# Fitting a minibinder to a Streptomyces DUF7221 protein

A tryptophan on one of the target's helices offered its broad ring to the binder, near a strand available for backbone pairing. The target was a DUF7221 family queuine tRNA-ribosyltransferase-like protein from Streptomyces, and the binder an 80-residue miniprotein. All structures here were computed, so every effect on binding is a prediction rather than a measurement.

Target sequence: MRFYLTTHKKHWLRETAVPLFLKSEHLAGAVKRLRAIGRYAVDSGGFSELQRHGRWTRTPRQYVEDLRRIWEHVGPYDWAAGQDWMCEDLIIHGGTAGPLTFVGTHLSVAEHHRRTVHNFLELRSMAPELRIIPTLQG

Starting binder: MKTEEEEEEEEEEEYDEIFKEILKLGEKYDDPEEFIEAVKELLKKKRLKFRFVKYKNPGYVIYTFQLENGFSRIKFVFQK

Folding the sequences together gives this model.
Amino acid sequence: MRFYLTTHKKHWLRETAVPLFLKSEHLAGAVKRLRAIGRYAVDSGGFSELQRHGRWTRTPRQYVEDLRRIWEHVGPYDWAAGQDWMCEDLIIHGGTAGPLTFVGTHLSVAEHHRRTVHNFLELRSMAPELRIIPTLQG
Amino acid sequence: MKTEEEEEEEEEEEYDEIFKEILKLGEKYDDPEEFIEAVKELLKKKRLKFRFVKYKNPGYVIYTFQLENGFSRIKFVFQK
Repeated sequence: MRFYLTTHKKHWLRETAVPLFLKSEHLAGAVKRLRAIGRYAVDSGGFSELQRHGRWTRTPRQYVEDLRRIWEHVGPYDWAAGQDWMCEDLIIHGGTAGPLTFVGTHLSVAEHHRRTVHNFLELRSMAPELRIIPTLQG
Repeated sequence: MKTEEEEEEEEEEEYDEIFKEILKLGEKYDDPEEFIEAVKELLKKKRLKFRFVKYKNPGYVIYTFQLENGFSRIKFVFQK
């Protein structure tokens, strides 16, 4: 069994062969090419989206475009997470955690699951060549 | 008084040291639950408060540490 370790510092892609898990937004916006020397996987960034906006503002099409760009410029990744709707209490109900403010989705866990599955199916339909995996949290 | 560059270098160095220690734990433990418990003990030793969430998914499990220093999240994804 192998794990992927998150980091917000993309320079680690060139400095370690340990598998990394990085947000698409940090990889897709790169002005210069960044080549991975080890394995990595792509995080959709759903926590931040739901924390700040209470919904996905990045469409499945935009995410696919980013995933294709990352594949070309950073290199092949092992897989990418779907655009998921996690079910943590703060995500759903809103509130504060330290300096972070959560606006809340104010939806049921069941609705979060339905939207997660829907996003996954849409992404798979748009980009069957990409290894996008489903995520269910709740 | 430290410059902004010196403060950024110190924060980057501290984060890199924690990251390196986590990598060493990953080499030591094969079982995900034992590894995660070791990461919890590392963070406690460093006096880093955190929230922990485990998510089971088809084919993999996600372990998430939300650090209460405000903005850092550490995730481990184990693919079956």

Each mutant was made from the running best and compared with it.

## I74L and F78Y

On the binder's third strand, Ile74 grazed the target's Leu5 and Thr6, while Phe78 lay against its Met1 and Phe3. The pair of changes was predicted to be neutral and was set aside. Leu74 made no steady contact, and Tyr78 met the target's Arg2 and Phe3, suggesting room for the added hydroxyl.

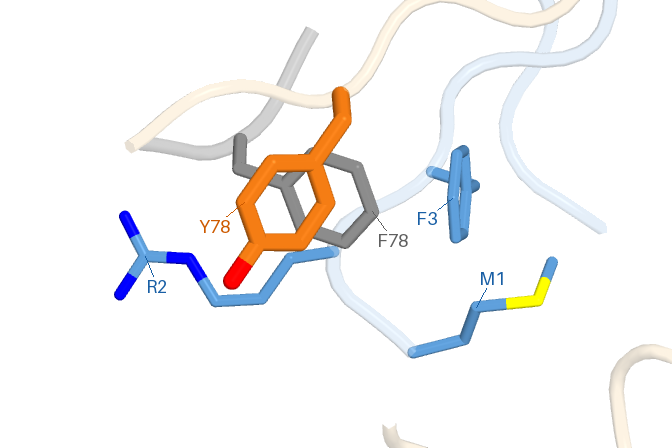
F78Y beside target Met1, Arg2 and Phe3, with the old side chain gray, the new one orange and target residues blue. Throughout, dashed lines are the polar contacts of just the one model drawn; the description keeps to bonds found in a majority of the models.

## Y55R and Y60L

Tyr55, on the binder's first strand, hydrogen-bonded to the target's Glu88 and touched Gln137. Tyr60, on the second, met the target's Ile133 and bonded to the Pro134 backbone. Predicted affinity was essentially unchanged, and neither change was kept. In a shifted pose, Arg55 only skimmed the target's Glu88, and Leu60 settled against its Trp79.

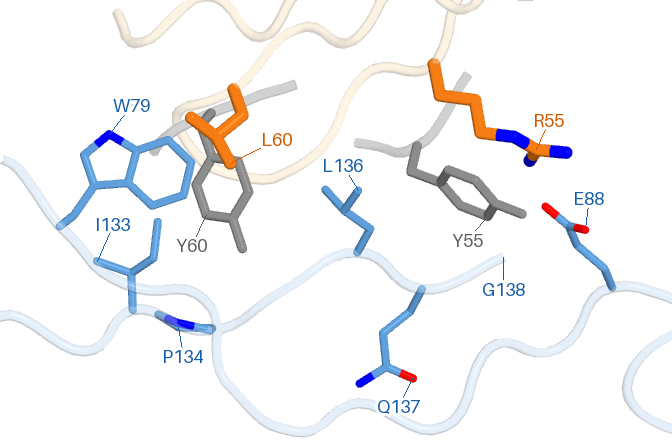
Y55R and Y60L with target Trp79, Glu88, Ile133, Pro134 and Gln137.

## F19L

Phe19, on the binder's second helix, covered the target's Leu5, Thr7, Trp12 and Leu20. Leucine was predicted to be harmless, but the running best stood. It still reached the target's Leu5 and Trp12, perhaps the most important part of this hydrophobic patch.

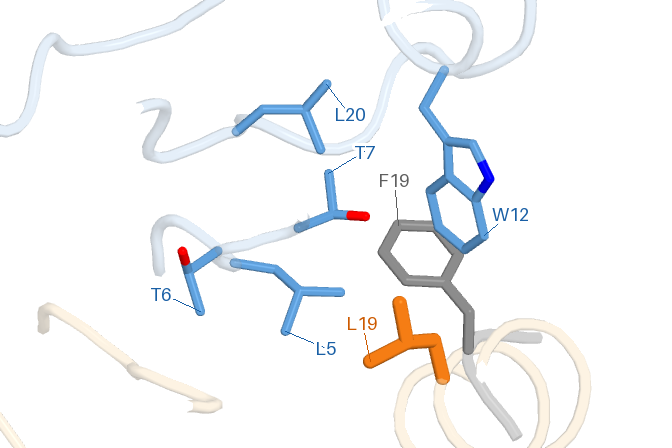
F19L among target Leu5, Thr7, Trp12 and Leu20.

## L23I and N57V

The binder's helical Leu23 touched the target's Val18, and its loop residue Asn57 hydrogen-bonded to the backbone of target Leu136. This mutant was predicted to impair binding and was dropped. It could not be placed reliably on the target, which left the cause unresolved.

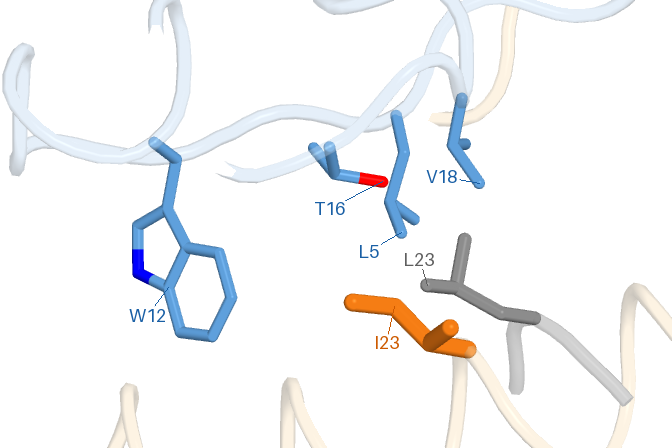
L23I with target Leu5, Trp12, Thr16 and Val18.

## E11D and F71Y

In the binder's loops, Glu11 brushed the target's Lys9 and Phe71 rested on its Leu100. No clear effect on affinity was expected, and the changes were left behind. Asp11 had no lasting partner, while Tyr71 met the target's Pro99, possibly trading one nonpolar contact for another.

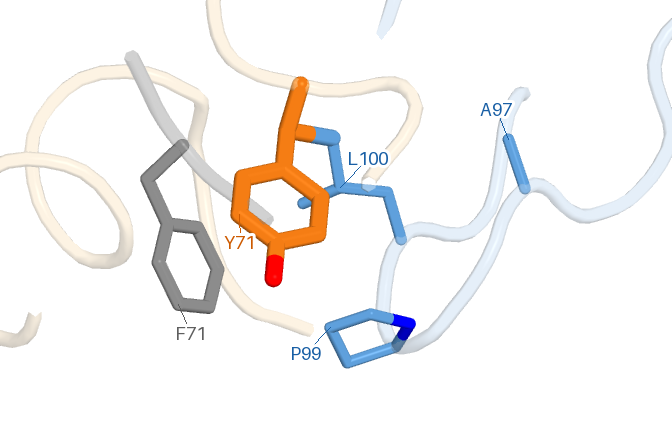
F71Y near target Ala97, Pro99 and Leu100.

## F76V

Phe76, on the binder's third strand, contacted the target's Phe3 and Leu5. Valine was predicted to improve binding greatly, and this mutant became the running best. Val76 retained only the target's Phe3, but the binder's Leu23, Pro58 and Gln79 gained contacts with target Thr16, Leu136 and Trp79, respectively, as some others lapsed. A small, β-branched side chain suits a strand and may have let the surfaces settle together.

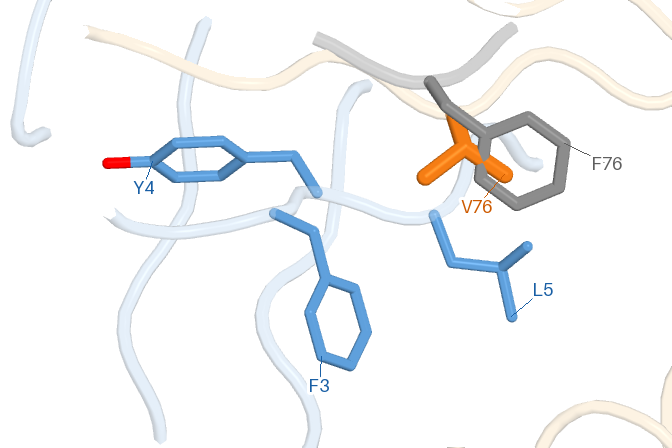
F76V beside target Phe3, Tyr4 and Leu5.

## Y15M, E27Q, K75F and V77L

On the binder's second helix, Tyr15 had no steady partner and Glu27 grazed the target's Thr16 and Val18. Its strand residues Lys75 and Val77 paired through their backbones with target Thr6 and Tyr4. The combination was predicted to be deleterious and was discarded. Met15 and Gln27 touched little or nothing. Phe75 and Leu77 made side-chain contacts but lost the backbone hydrogen bonds, so disrupted strand pairing was a plausible cause.

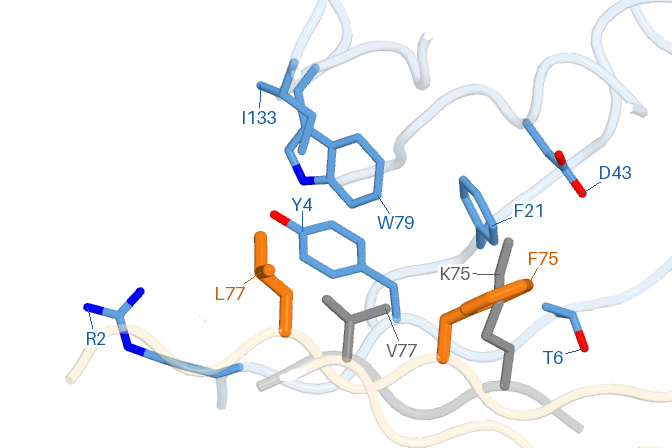
V77L and K75F with target Tyr4, Thr6, Phe21 and Trp79, the old binder laid onto the new pose.

## E8W

Glu8, on the binder's first helix, formed a salt bridge with the target's Arg52. Tryptophan left predicted affinity about the same and was not adopted. It found no steady contact, implying that the bridge was dispensable.

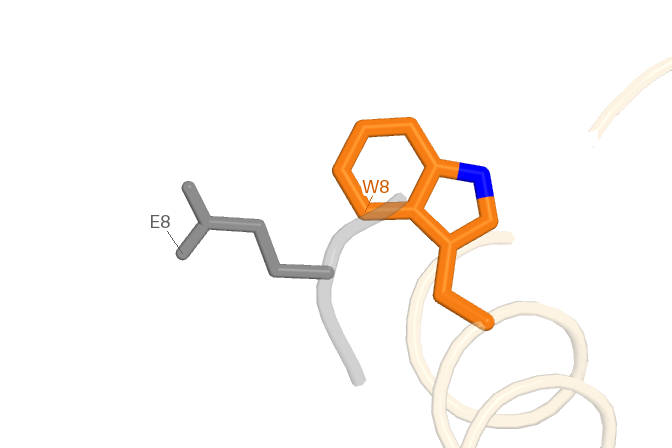
E8W, with the old binder laid onto the new pose and no target residue close enough to draw.

## L23V and N57T

The binder's Leu23 now touched the target's Leu5, Trp12, Thr16 and Val18, while Asn57 still bonded to the backbone of target Leu136. These changes were expected to enhance affinity, and both were carried forward. Val23 kept the target's Trp12 and Thr16, and Thr57 made only glancing contacts. The binder's Glu27 gained a hydrogen bond to target Thr16 and rested against Val18. The shorter valine may have made room, although neither change was tested alone.

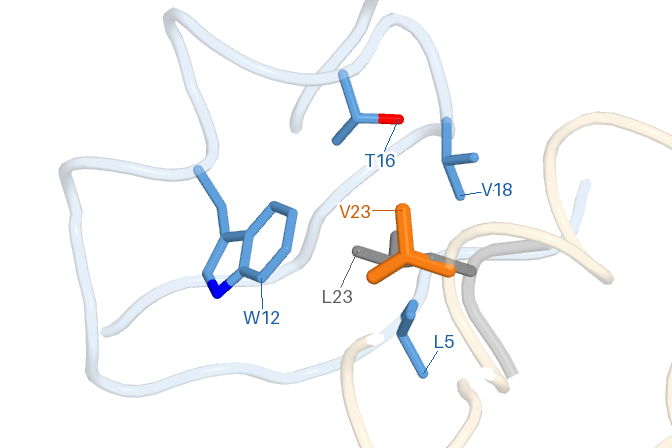
L23V with target Leu5, Trp12, Thr16 and Val18.

## E9F, F19Q, P58F and K75H

The binder's Glu9 skimmed target His8, Phe19 covered target Leu5, Thr7 and Trp12, Pro58 touched target Leu136, and Lys75 paired with target Thr6. Predicted affinity decreased sharply, and the mutant was rejected. No dependable pose emerged. Polar glutamine may have suited the hydrophobic patch poorly, but any of the changes could have contributed.

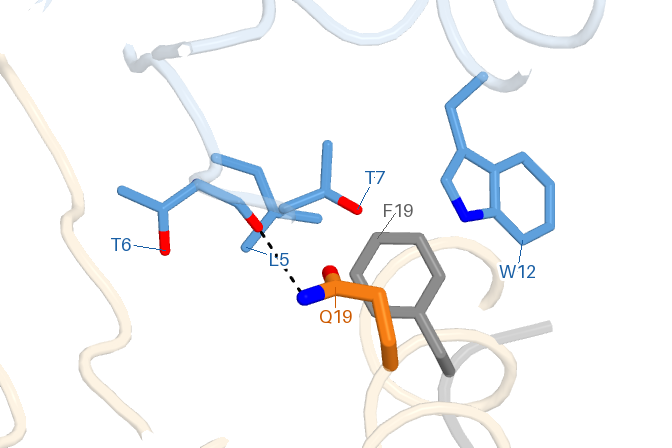
F19Q facing target Leu5, Thr7 and Trp12.

## Y55R, P58D, Y60L and K75Q

The binder's Tyr55 lay against target Gln137, Pro58 against target Leu136, and Tyr60 against target Trp79 and Thr135. Its Lys75 still paired with target Thr6. The set was predicted to be beneficial and became the running best.

Arg55 formed a salt bridge with the target's Glu88 and a hydrogen bond to its Gln137. Asp58 bonded backbone to backbone with target Leu136, perhaps using the amide hydrogen that proline lacks. Leu60 kept target Trp79, and Gln75 preserved the strand pairing. Y55R and Y60L had earlier been neutral, so the gain probably depended on the accompanying changes or the altered background.

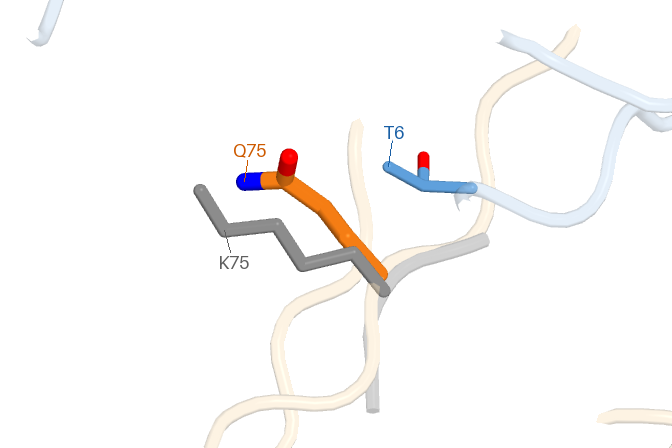
K75Q beside target Thr6.

## E27K

The binder's helical Glu27 rested against the target's Val18. Reversing its charge was predicted to be very harmful, and glutamate stayed. Lys27 made no steady contact, the pose shifted, and the binder's Val23 and Pro32 lost their partners. Glutamate may have helped seat the helix, although no salt bridge with the target explained the preference.

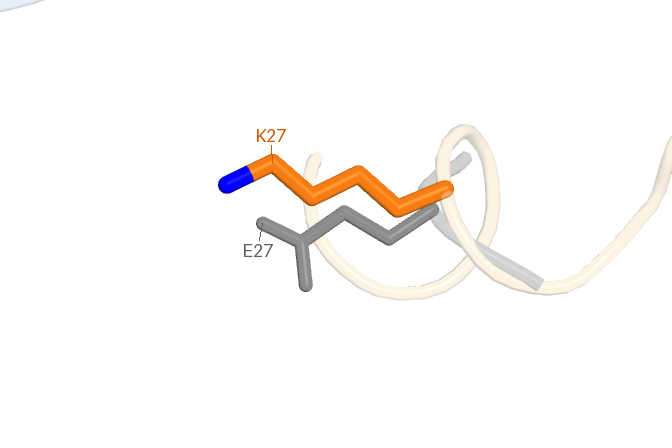
E27K, with the old binder laid onto the new pose and no target residue near enough to draw.

## P32S

Pro32, on the binder's third helix, lay against the target's Phe3. Serine was expected to reduce affinity greatly and was not kept. It still touched that phenylalanine, so the contacts did not explain the loss. Proline's rigid, nonpolar ring may have supported the local structure.

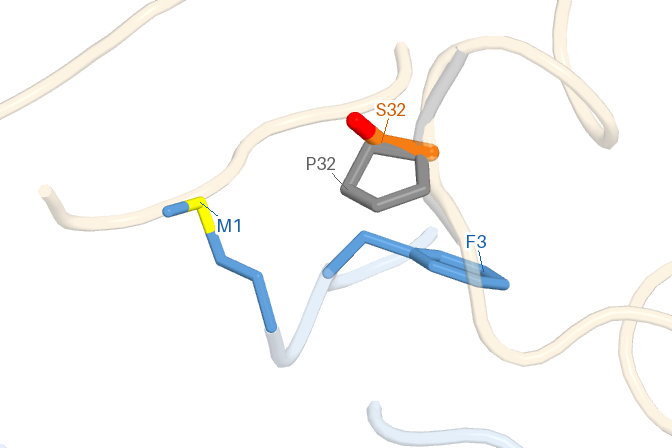
P32S near target Met1 and Phe3.

## E12D and K56D

Neither the binder's loop residue Glu12 nor its strand residue Lys56 had a steady target contact. Predicted affinity increased, giving a new running best. The aspartates also lacked partners, but the binder's Met1 reached target Arg52, Leu60 reached target Ile133, and Glu27 bonded again to target Thr16. The effect was presumably indirect, perhaps through charge or local conformation.

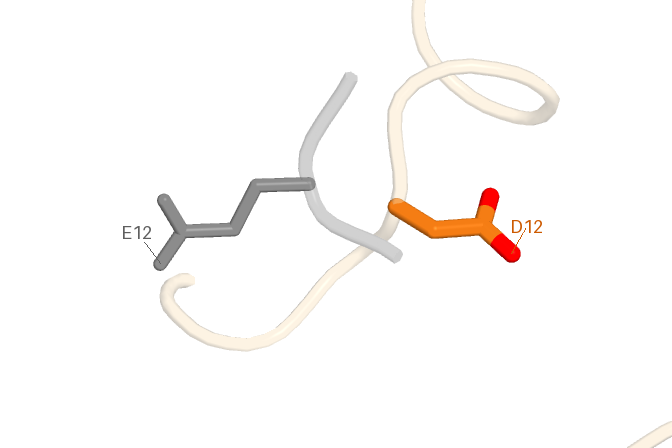
E12D, with no target residue close enough to draw.

## F35L and G70L

Phe35, on the binder's third helix, touched the target's Phe3, while Gly70 sat in a loop without steady contact. The leucines were predicted to impair binding severely and were discarded. Leu35 still met the target's Phe3 and Leu70 remained unengaged, but the binder's Glu27 lost its bond to target Thr16. Lost aromatic packing or a strained glycine turn could have been responsible.

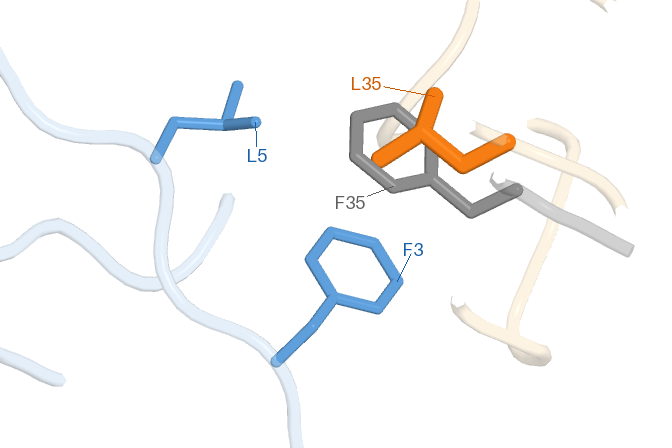
F35L beside target Phe3 and Leu5.

## I22A and S72V

The binder's helical Ile22 pressed against the target's Leu5, and its loop residue Ser72 had no steady partner. This mutant was predicted to be deleterious, leaving the running best in place. Ala22 scarcely reached that leucine and Val72 remained unengaged. Thinner hydrophobic packing was a likely, though unisolated, cause.

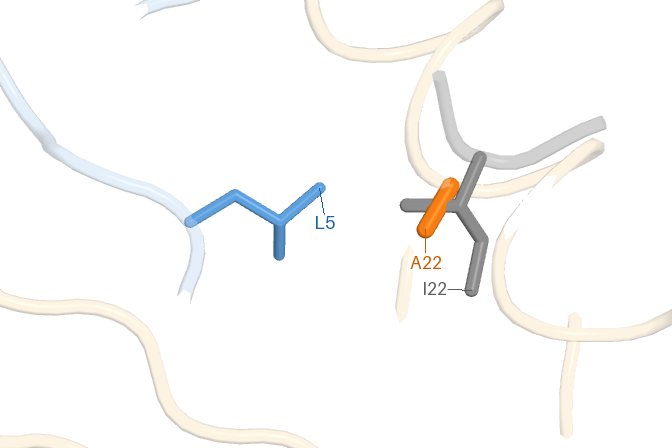
I22A beside target Leu5.

## What the target wants from a binder

The best design overall carried E12D, L23V, Y55R, K56D, N57T, P58D, Y60L, K75Q and F76V. Its interface was confidently modelled, and it was predicted to bind far better than the start.

Final binder: MKTEEEEEEEEDEEYDEIFKEIVKLGEKYDDPEEFIEAVKELLKKKRLKFRFVKRDTDGLVIYTFQLENGFSRIQVVFQK

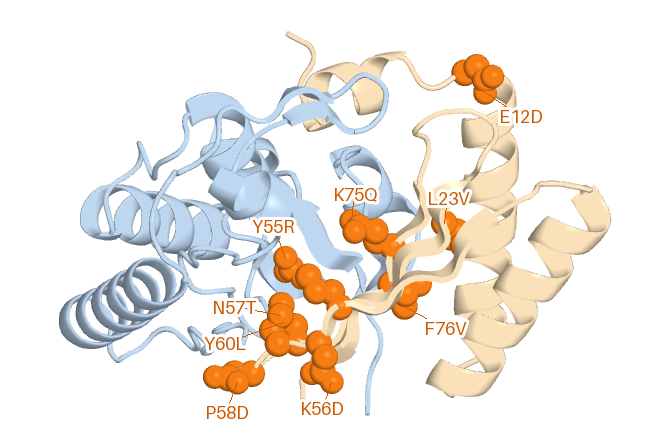
The final complex, with the target pale blue, the binder pale orange and side chains that differ from the start as orange spheres.

The predictions favored backbone pairing of binder positions 75 and 77 with the target's Thr6 and Tyr4, with glutamine and valine there and a compact valine between them. Around the target's Phe3, they favored the binder's Pro32 and Phe35, with an aromatic ring at 78. The target's Leu5 and Trp12 called for nonpolar cover from binder phenylalanine or leucine at 19, isoleucine at 22 and valine at 23, with Glu27 alongside. The binder's Arg55, Asp58 and Leu60, favored as part of a set, supplied a positive charge for target Glu88, a backbone partner for target Leu136 and a hydrophobic contact for target Trp79.

The clearest things to avoid in the binder, by these predictions, were phenylalanine at 76, lysine at 27 and serine at 32. Aromatic residues at 75, a polar residue at 19 and smaller ones at 22 or 35 were also suspect, but were tested only alongside other changes.